The site on this Blastococcus HNH endonuclease posed a mixed chemical problem: arginines, suited to acidic partners, lay among leucines, isoleucines and a phenylalanine, suited to nonpolar ones.

Target: MPADVRQLVIDRDGHACRRCGAPLPGGRGGSVHHRIPRGMGGTSWAGIHSPALLVLLCGDGTTGCHGHLEANRSAALRLGWLLSRHLFGIDPSDIPLRWDDRPARVYLHHDGTVTHDRPASGSGQ

Starting 87-residue minibinder: MKYSLEEIEEIADEAIDEADELDLPIQVVPKEMDDGSPKLVILGEDISFVINRLDSKKAIKQFLKELKKQYDNGNFEEFIEKNKEII

Modelled complex:
């Protein structure tokens, strides 16, 4: 992962775990999670570094929120922390991160911005 | 009744809540198809499909409950294949 992309994700996510809010100053104690699964036999998405596919989480692939998502892939998929290998033409930026204990939604965009709610219809947004 | 995109978005939210309750390993995403029609897309880990026929808001919840039963019985892929013409 390019260092400038990693730094953008750390800054975008406020130097904290996006899932639990644990402080991760400079990204320390955390890792950048890629929402597209890395499957056996290679993943076509492994080289894609869009901020829409990346999120700062505490821990690593075996600890913290990052490890929790890796151990709980069904829930991670359902809540958008992991994405389907077959997106059916849906852009990852339209699939929010969600929590099982509250109604919050977070949309990660290709330009590195974040929005929180599905846009209402019409021009009044 | 034909559903607007906004109505499909509301139905998607209800379907998401139902999938959460069922612990079903899918995402539900509203999408405007190439012909302009708004549909629900079900994104599973290995299989994704469109809900083409939605006769009522309750129909999606009933479908997801049945999908969960088939998933628990190991019949997820078989169930989807059998229901392509209805979904």
């Amino acid at each position: 992962m390019p260092a400038d992309v990693r730094q953008l994700v750390i800054d975008r996510d406020g130097h904290a775990c996006r899932r639990c809010g644990a402080p991760l100053p400079g990204g320390r104690g955390g890792s950048v999670h890629h929402r597209i699964p890395r499957g056996m036999g290679g993943t076509s998405w492994a080289g894609i570094h869009s901020p829409a596919l990346l999120v700062l989480l505490c821990g690593d692939g075996t600890t913290g929120c990052h490890g929790h998502l890796e151990a709980n892939r069904s829930a991670a998929l359902r809540l958008g922390w992991l994405l389907s290998r077959h997106l059916f033409g849906i852009d990852p930026s339209d699939i929010p991160l969600r929590w099982d204990d509250r109604p919050a939604r977070v949309y990660l965009h290709h330009d590195g911005t974040v929005t929180h709610d599905r846009p209402a219809s019409g021009s009044g947004q | 009744m034909k559903y607007s995109l906004e109505e499909i978005e509301e139905i998607a939210d209800e379907a998401i809540d139902e999938a959460d309750e069922l612990d079903l390993p899918i995402q539900v995403v509203p999408k405007e198809m190439d012909d302009g029609s708004p549909k629900l897309v079900i994104l599973g880990e290995d299989i994704s499909f469109v809900i083409n026929r939605l006769d009522s808001k309750k129909a999606i919840k009933q479908f997801l409950k049945e999908l969960k039963k088939q998933y628990d019985n190991g019949n997820f892929e078989e169930f989807i294949e059998k229901n392509k013409e209805i979904i």

Every structure, and every verdict on whether binding rose, fell or held, came from computation rather than measurement. Residues cited with numbers of 73 or higher belong to the target; lower numbers and all substitutions belong to the binder.

## Candidate 1

With E to Y at position 45 and V to T at position 50, predicted recognition of the target was about equal to that of the starting design, which remained the working design. Loop residue 45 lost its salt bridge to R73, and strand residue 50 its packing on F88. The pose shifted, and new contacts, including D13 with R98, may have compensated.

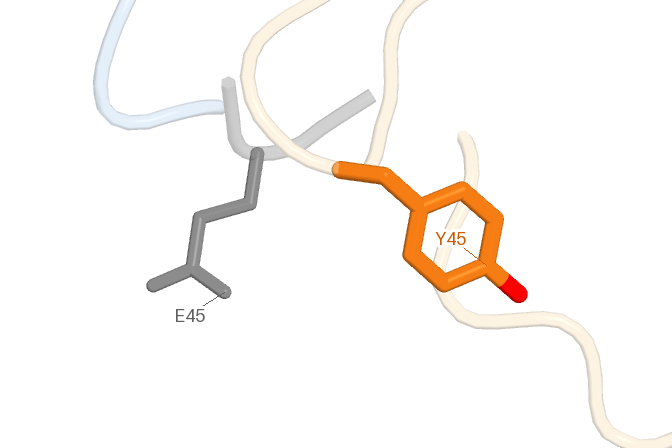
E to Y at position 45, with the old side chain gray (overlaid on the new pose), the new orange, and no target residue, otherwise blue, within range. The close-ups each come from a single predicted structure, whose polar contacts are dashed; the description keeps to bonds found in a majority of the models.

## Candidate 2

Changing S to E at position 48 produced weaker predicted binding. The serine, on the third strand, had hydrogen-bonded to the backbone of H86. Glutamate bonded to H86 and packed on it and F88, but D13 and D20 lost their bridges to R118 and R98, suggesting that the longer side chain disturbed the fit.

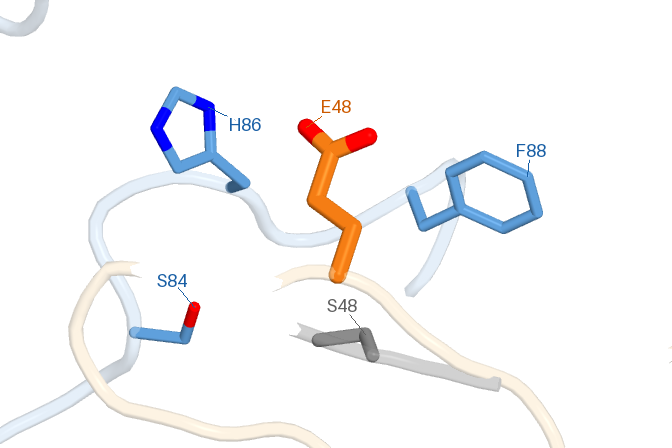
S to E at position 48, with target S84, H86 and F88.

## Candidate 3

Given I to M at position 16, V to T at position 50 and Y to Q at position 71, the working design was outperformed in predicted binding, and all three were carried forward. On the first helix, M16 only grazed R78 and R98, where isoleucine had packed on R98. T50 still rested on F88, and Q71 gave up a faint contact with S74. These contacts did not explain the gain, and no substitution could be credited individually.

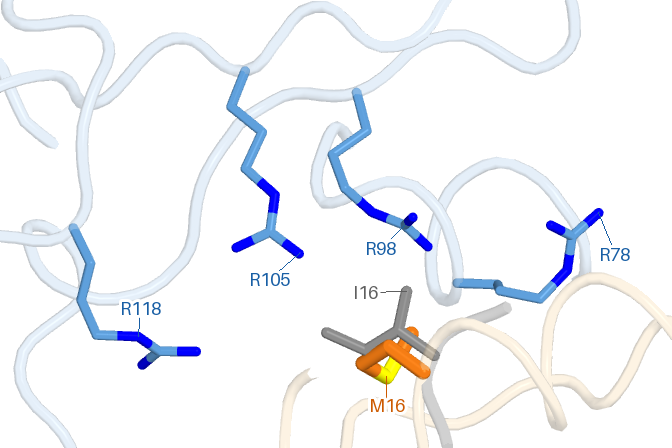
I to M at position 16, with target R78, R98, R105 and R118.

## Candidate 4

Changing N to M at position 52 lowered predicted affinity sharply. Neither side chain made steady target contact, yet the D13–R118 and D20–R98 bridges disappeared. The effect was presumably indirect, perhaps through the shape of this loop.

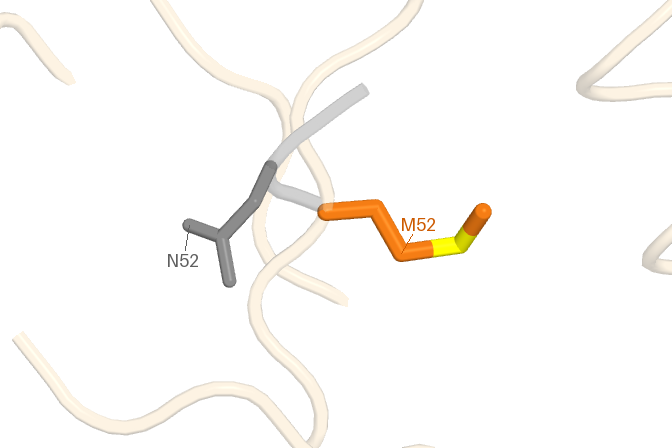
N to M at position 52, overlaid on the new pose, with no target residue nearby.

## Candidate 5

With Q to D at position 27, E to V at position 45 and T to K at position 50, predicted recognition was far poorer, and no reliable pose emerged. Q27 had hydrogen-bonded to the backbone of L77 and R78, E45 had paired with R73 and R85, and T50 had packed on F88. Any of the three replacements could have been responsible.

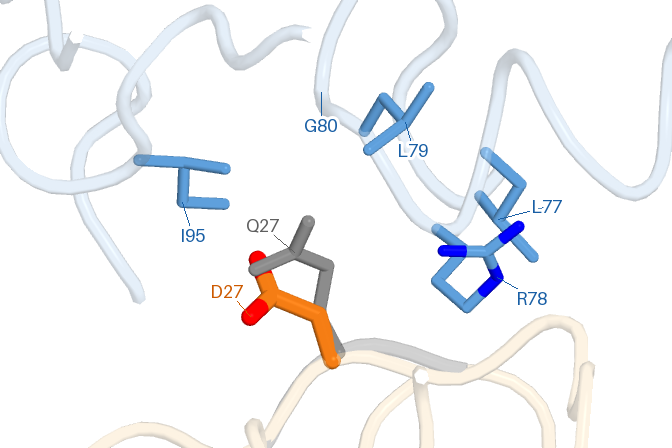
Q to D at position 27, overlaid on the earlier pose, with target L77 to G80 and I95.

## Candidate 6

Changing I to V at position 26 produced much weaker predicted binding. This loop residue hardly met the target in either form, but V41 and T50 both came off F88. The missing methyl group may have supported the binder's own packing.

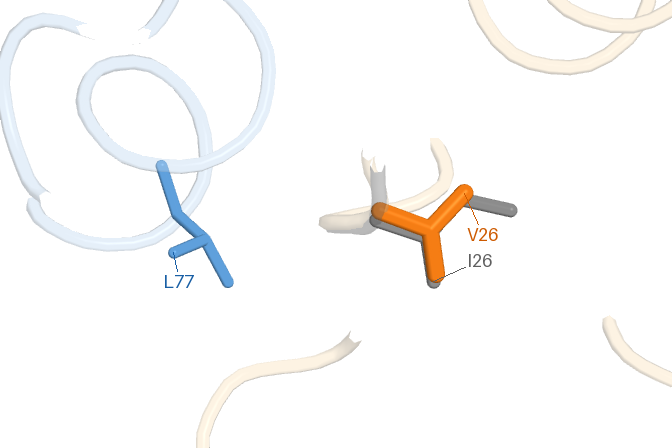
I to V at position 26, with target L77.

## Candidate 7

With D to L at position 23 and E to L at position 32, the working design was surpassed in predicted binding, and both were kept. Loop residue 23 traded its bridge to R78 for a glancing contact, while strand residue 32 still had no steady partner. Neighboring K31 gained a hydrogen bond to the backbone of F88. That bond, or shedding two charges, may have helped, but the substitutions were never separated.

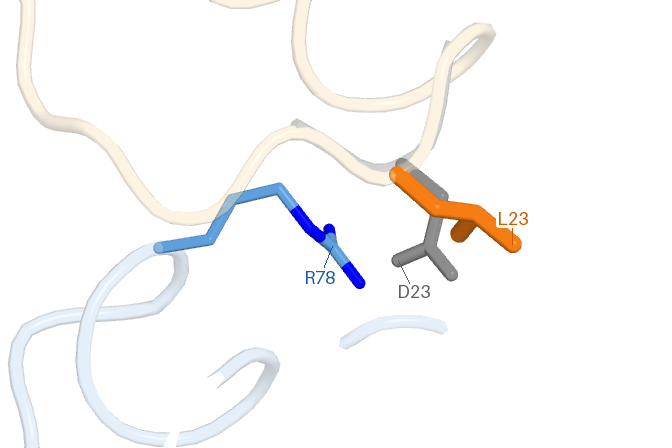
D to L at position 23, with target R78.

## Candidate 8

Changing E to M at position 9 left predicted affinity essentially unchanged, and it was not adopted. Both side chains packed on R118, suggesting that this position on the first helix did not need a charge.

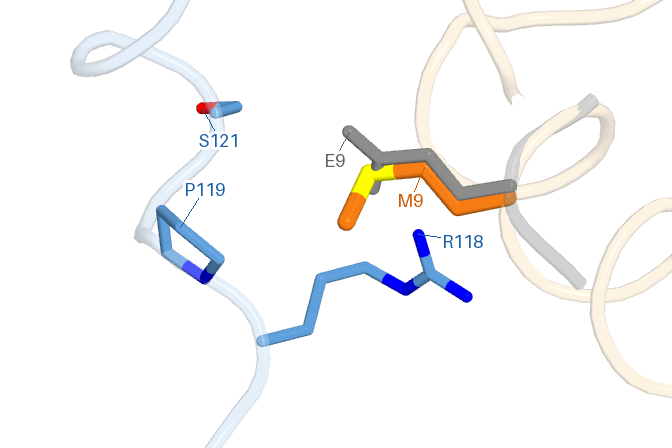
E to M at position 9, with target R118, P119 and S121.

## Candidate 9

With E to P at position 9, predicted recognition improved, and this became the working design. Proline only brushed R118, where glutamate had packed against it, so contacts did not account for the gain. Proline can strain a helix but is better tolerated near its start, and may have altered local geometry favorably.

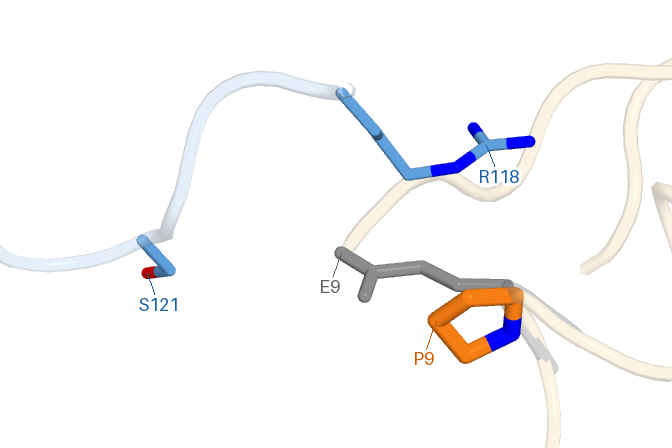
E to P at position 9, with target R118 and S121.

## Candidate 10

Combining Q to Y at position 27, E to Y at position 45 and N to M at position 52 produced far weaker predicted binding. Y27 extended its backbone hydrogen bonding to L79 and G80, but the pose moved and D20 left R78. Y45 packed on R78 instead of pairing with R73, and M52 found no steady partner. The cost could not be apportioned.

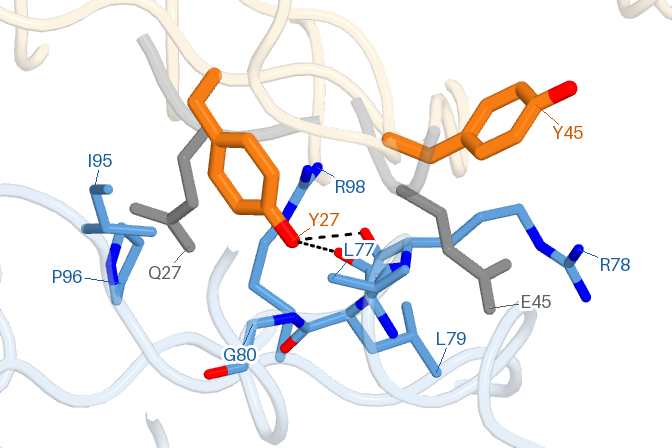
Tyrosines at positions 27 and 45, overlaid on the new pose, with target L77 to G80, I95, P96 and R98.

## Candidate 11

After L to F at position 43, the working design remained much the better predicted binder. Leucine, on the second strand, had packed on L87 and I90. The ring also reached S84, F88 and I95, but E45 lost its backbone bond to R85 and D46 its bridge to that arginine. Extra bulk probably displaced the adjoining loop.

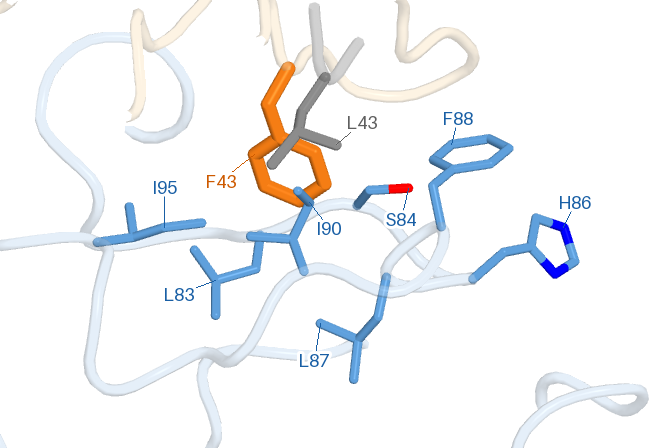
L to F at position 43, with target S84, L87, F88, I90 and I95.

## Candidate 12

Together, D to N at position 13, I to V at position 26 and E to Y at position 45 lowered predicted affinity steeply, leaving no dependable pose. The acids that had bridged R105, R118 and R73 were gone, and V26 had already been costly alone.

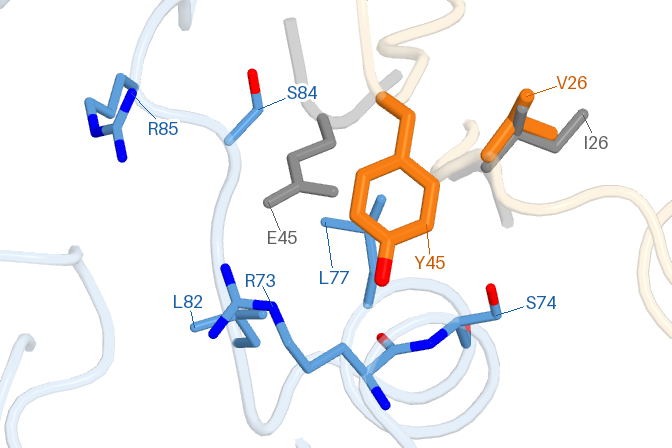
E to Y at position 45 and I to V at position 26, with target R73, S74, L77 and R85.

## Candidate 13

With E to Y at position 45 alone, predicted recognition was far poorer. Tyrosine kept the backbone bond to R85, and packed on and hydrogen-bonded to R73, but could not form a salt bridge. D46 and S48 also lost contacts with H86. Charge pairing seemed important in this pose; candidate 1 had tolerated tyrosine in a different sequence and a shifted pose.

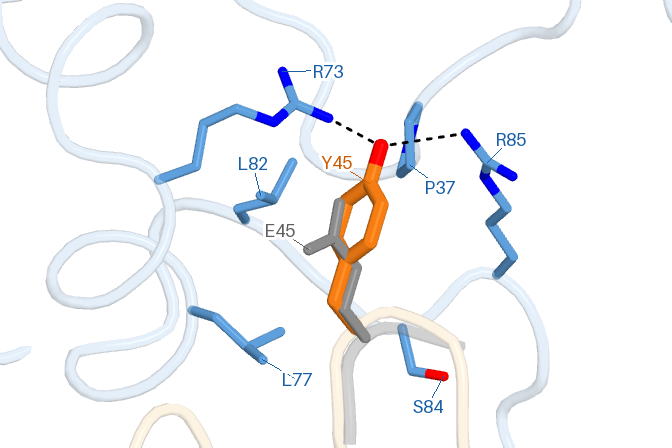
E to Y at position 45, with target R73, L77, L82, S84 and R85.

## Candidate 14

Pairing D to N at position 13 with Q to Y at position 27 produced much weaker predicted binding. Neutral N13 exchanged the salt bridges to R105 and R118 for hydrogen bonds, while Y27 spread onto P96 and R98. The binder moved, taking V41 off F88 and L43 off L87. Lost charge, added bulk or both could have been the cause.

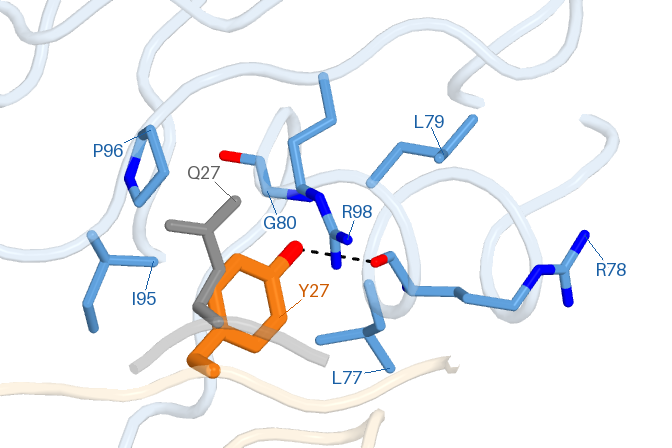
Q to Y at position 27, overlaid on the new pose, with target L77 to G80, I95, P96 and R98.

## Candidate 15

Against E to K at position 6, Q to Y at position 27 and N to M at position 52, the working design was predicted to bind far better. Positions 6 and 52 still lacked steady contacts, and Y27 kept I95 but lost the backbone hydrogen bonds. The pose shifted, as in every Y27 candidate, although tyrosine was never tested alone there.

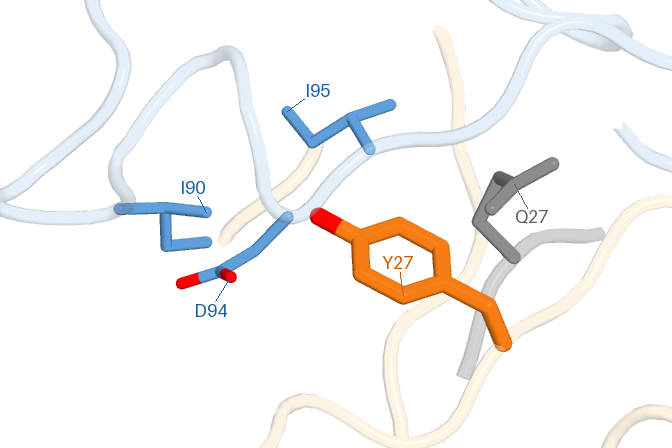
Q to Y at position 27, overlaid on the new pose, with target I90, D94 and I95.

## Candidate 16

Changing Q to R at position 27 cut predicted affinity sharply. On the first strand, arginine retained I95 and the bond to the R78 backbone, but lost the bond to L77 and brought positive charge close to R98. Repulsion plausibly contributed, and D13 and P30 both lost R118.

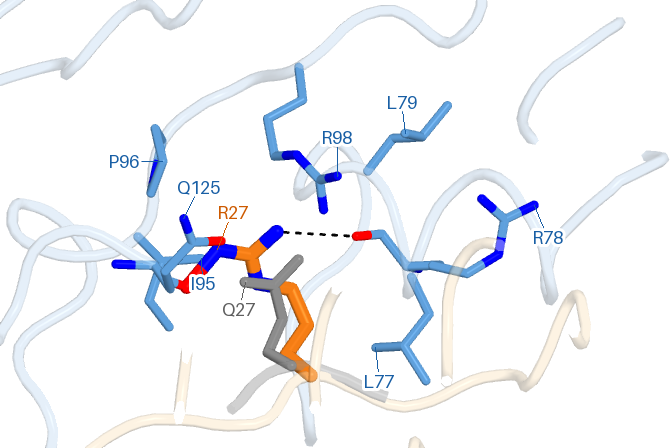
Q to R at position 27, with target L77, R78, I95 and R98.

## Candidate 17

With D to G at position 20, predicted recognition was poorer. Aspartate had bridged R78 and R98 from the first helix, whereas glycine scarcely reached R78. The lost charge pairs, and possibly a looser helix, offered an explanation.

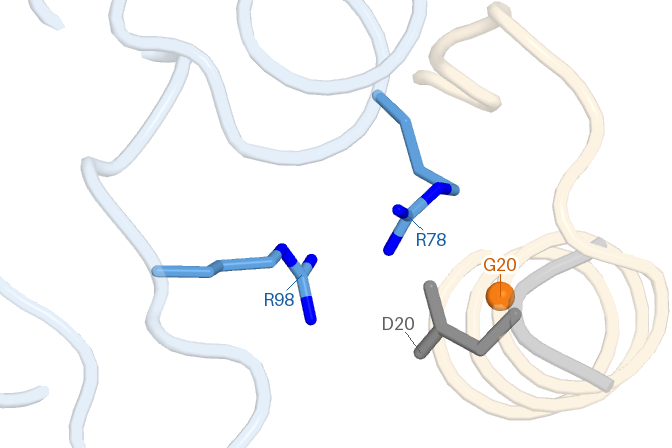
D to G at position 20, with target R78 and R98.

## What the target favored

The best design was candidate 9, predicted to bind far better than the start, with a confidently modelled interface. It carried P9, M16, L23, L32, T50 and Q71.

Final sequence: MKYSLEEIPEIADEAMDEADELLLPIQVVPKLMDDGSPKLVILGEDISFTINRLDSKKAIKQFLKELKKQQDNGNFEEFIEKNKEII

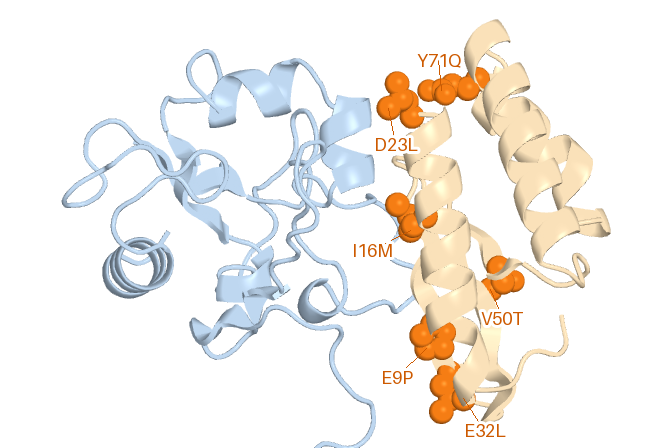
The final complex, with the target pale blue, the binder pale orange and substituted side chains as orange spheres.

The predictions favored acids facing the target's arginines: D20 against R78 and R98, E45 against R73 and, on less direct evidence, D13 against R105 and R118 and D46 against R85. They favored modest side chains on the nonpolar patch, with L43 on L87 and I90, V29 on I90, and V41 and T50 on F88. Neutral, polar Q27 suited the backbone of L77 and R78, and small S48 suited H86.

The gains came from substitutions with little direct contact or none added, while extra contacts from larger side chains did not improve predicted binding. The predictions argued against added bulk at positions 27, 43 and 48, positive charge near R98, removing the acid at position 20 or 45, and treating I26 or N52 as free to change simply because they made little or no contact with the target.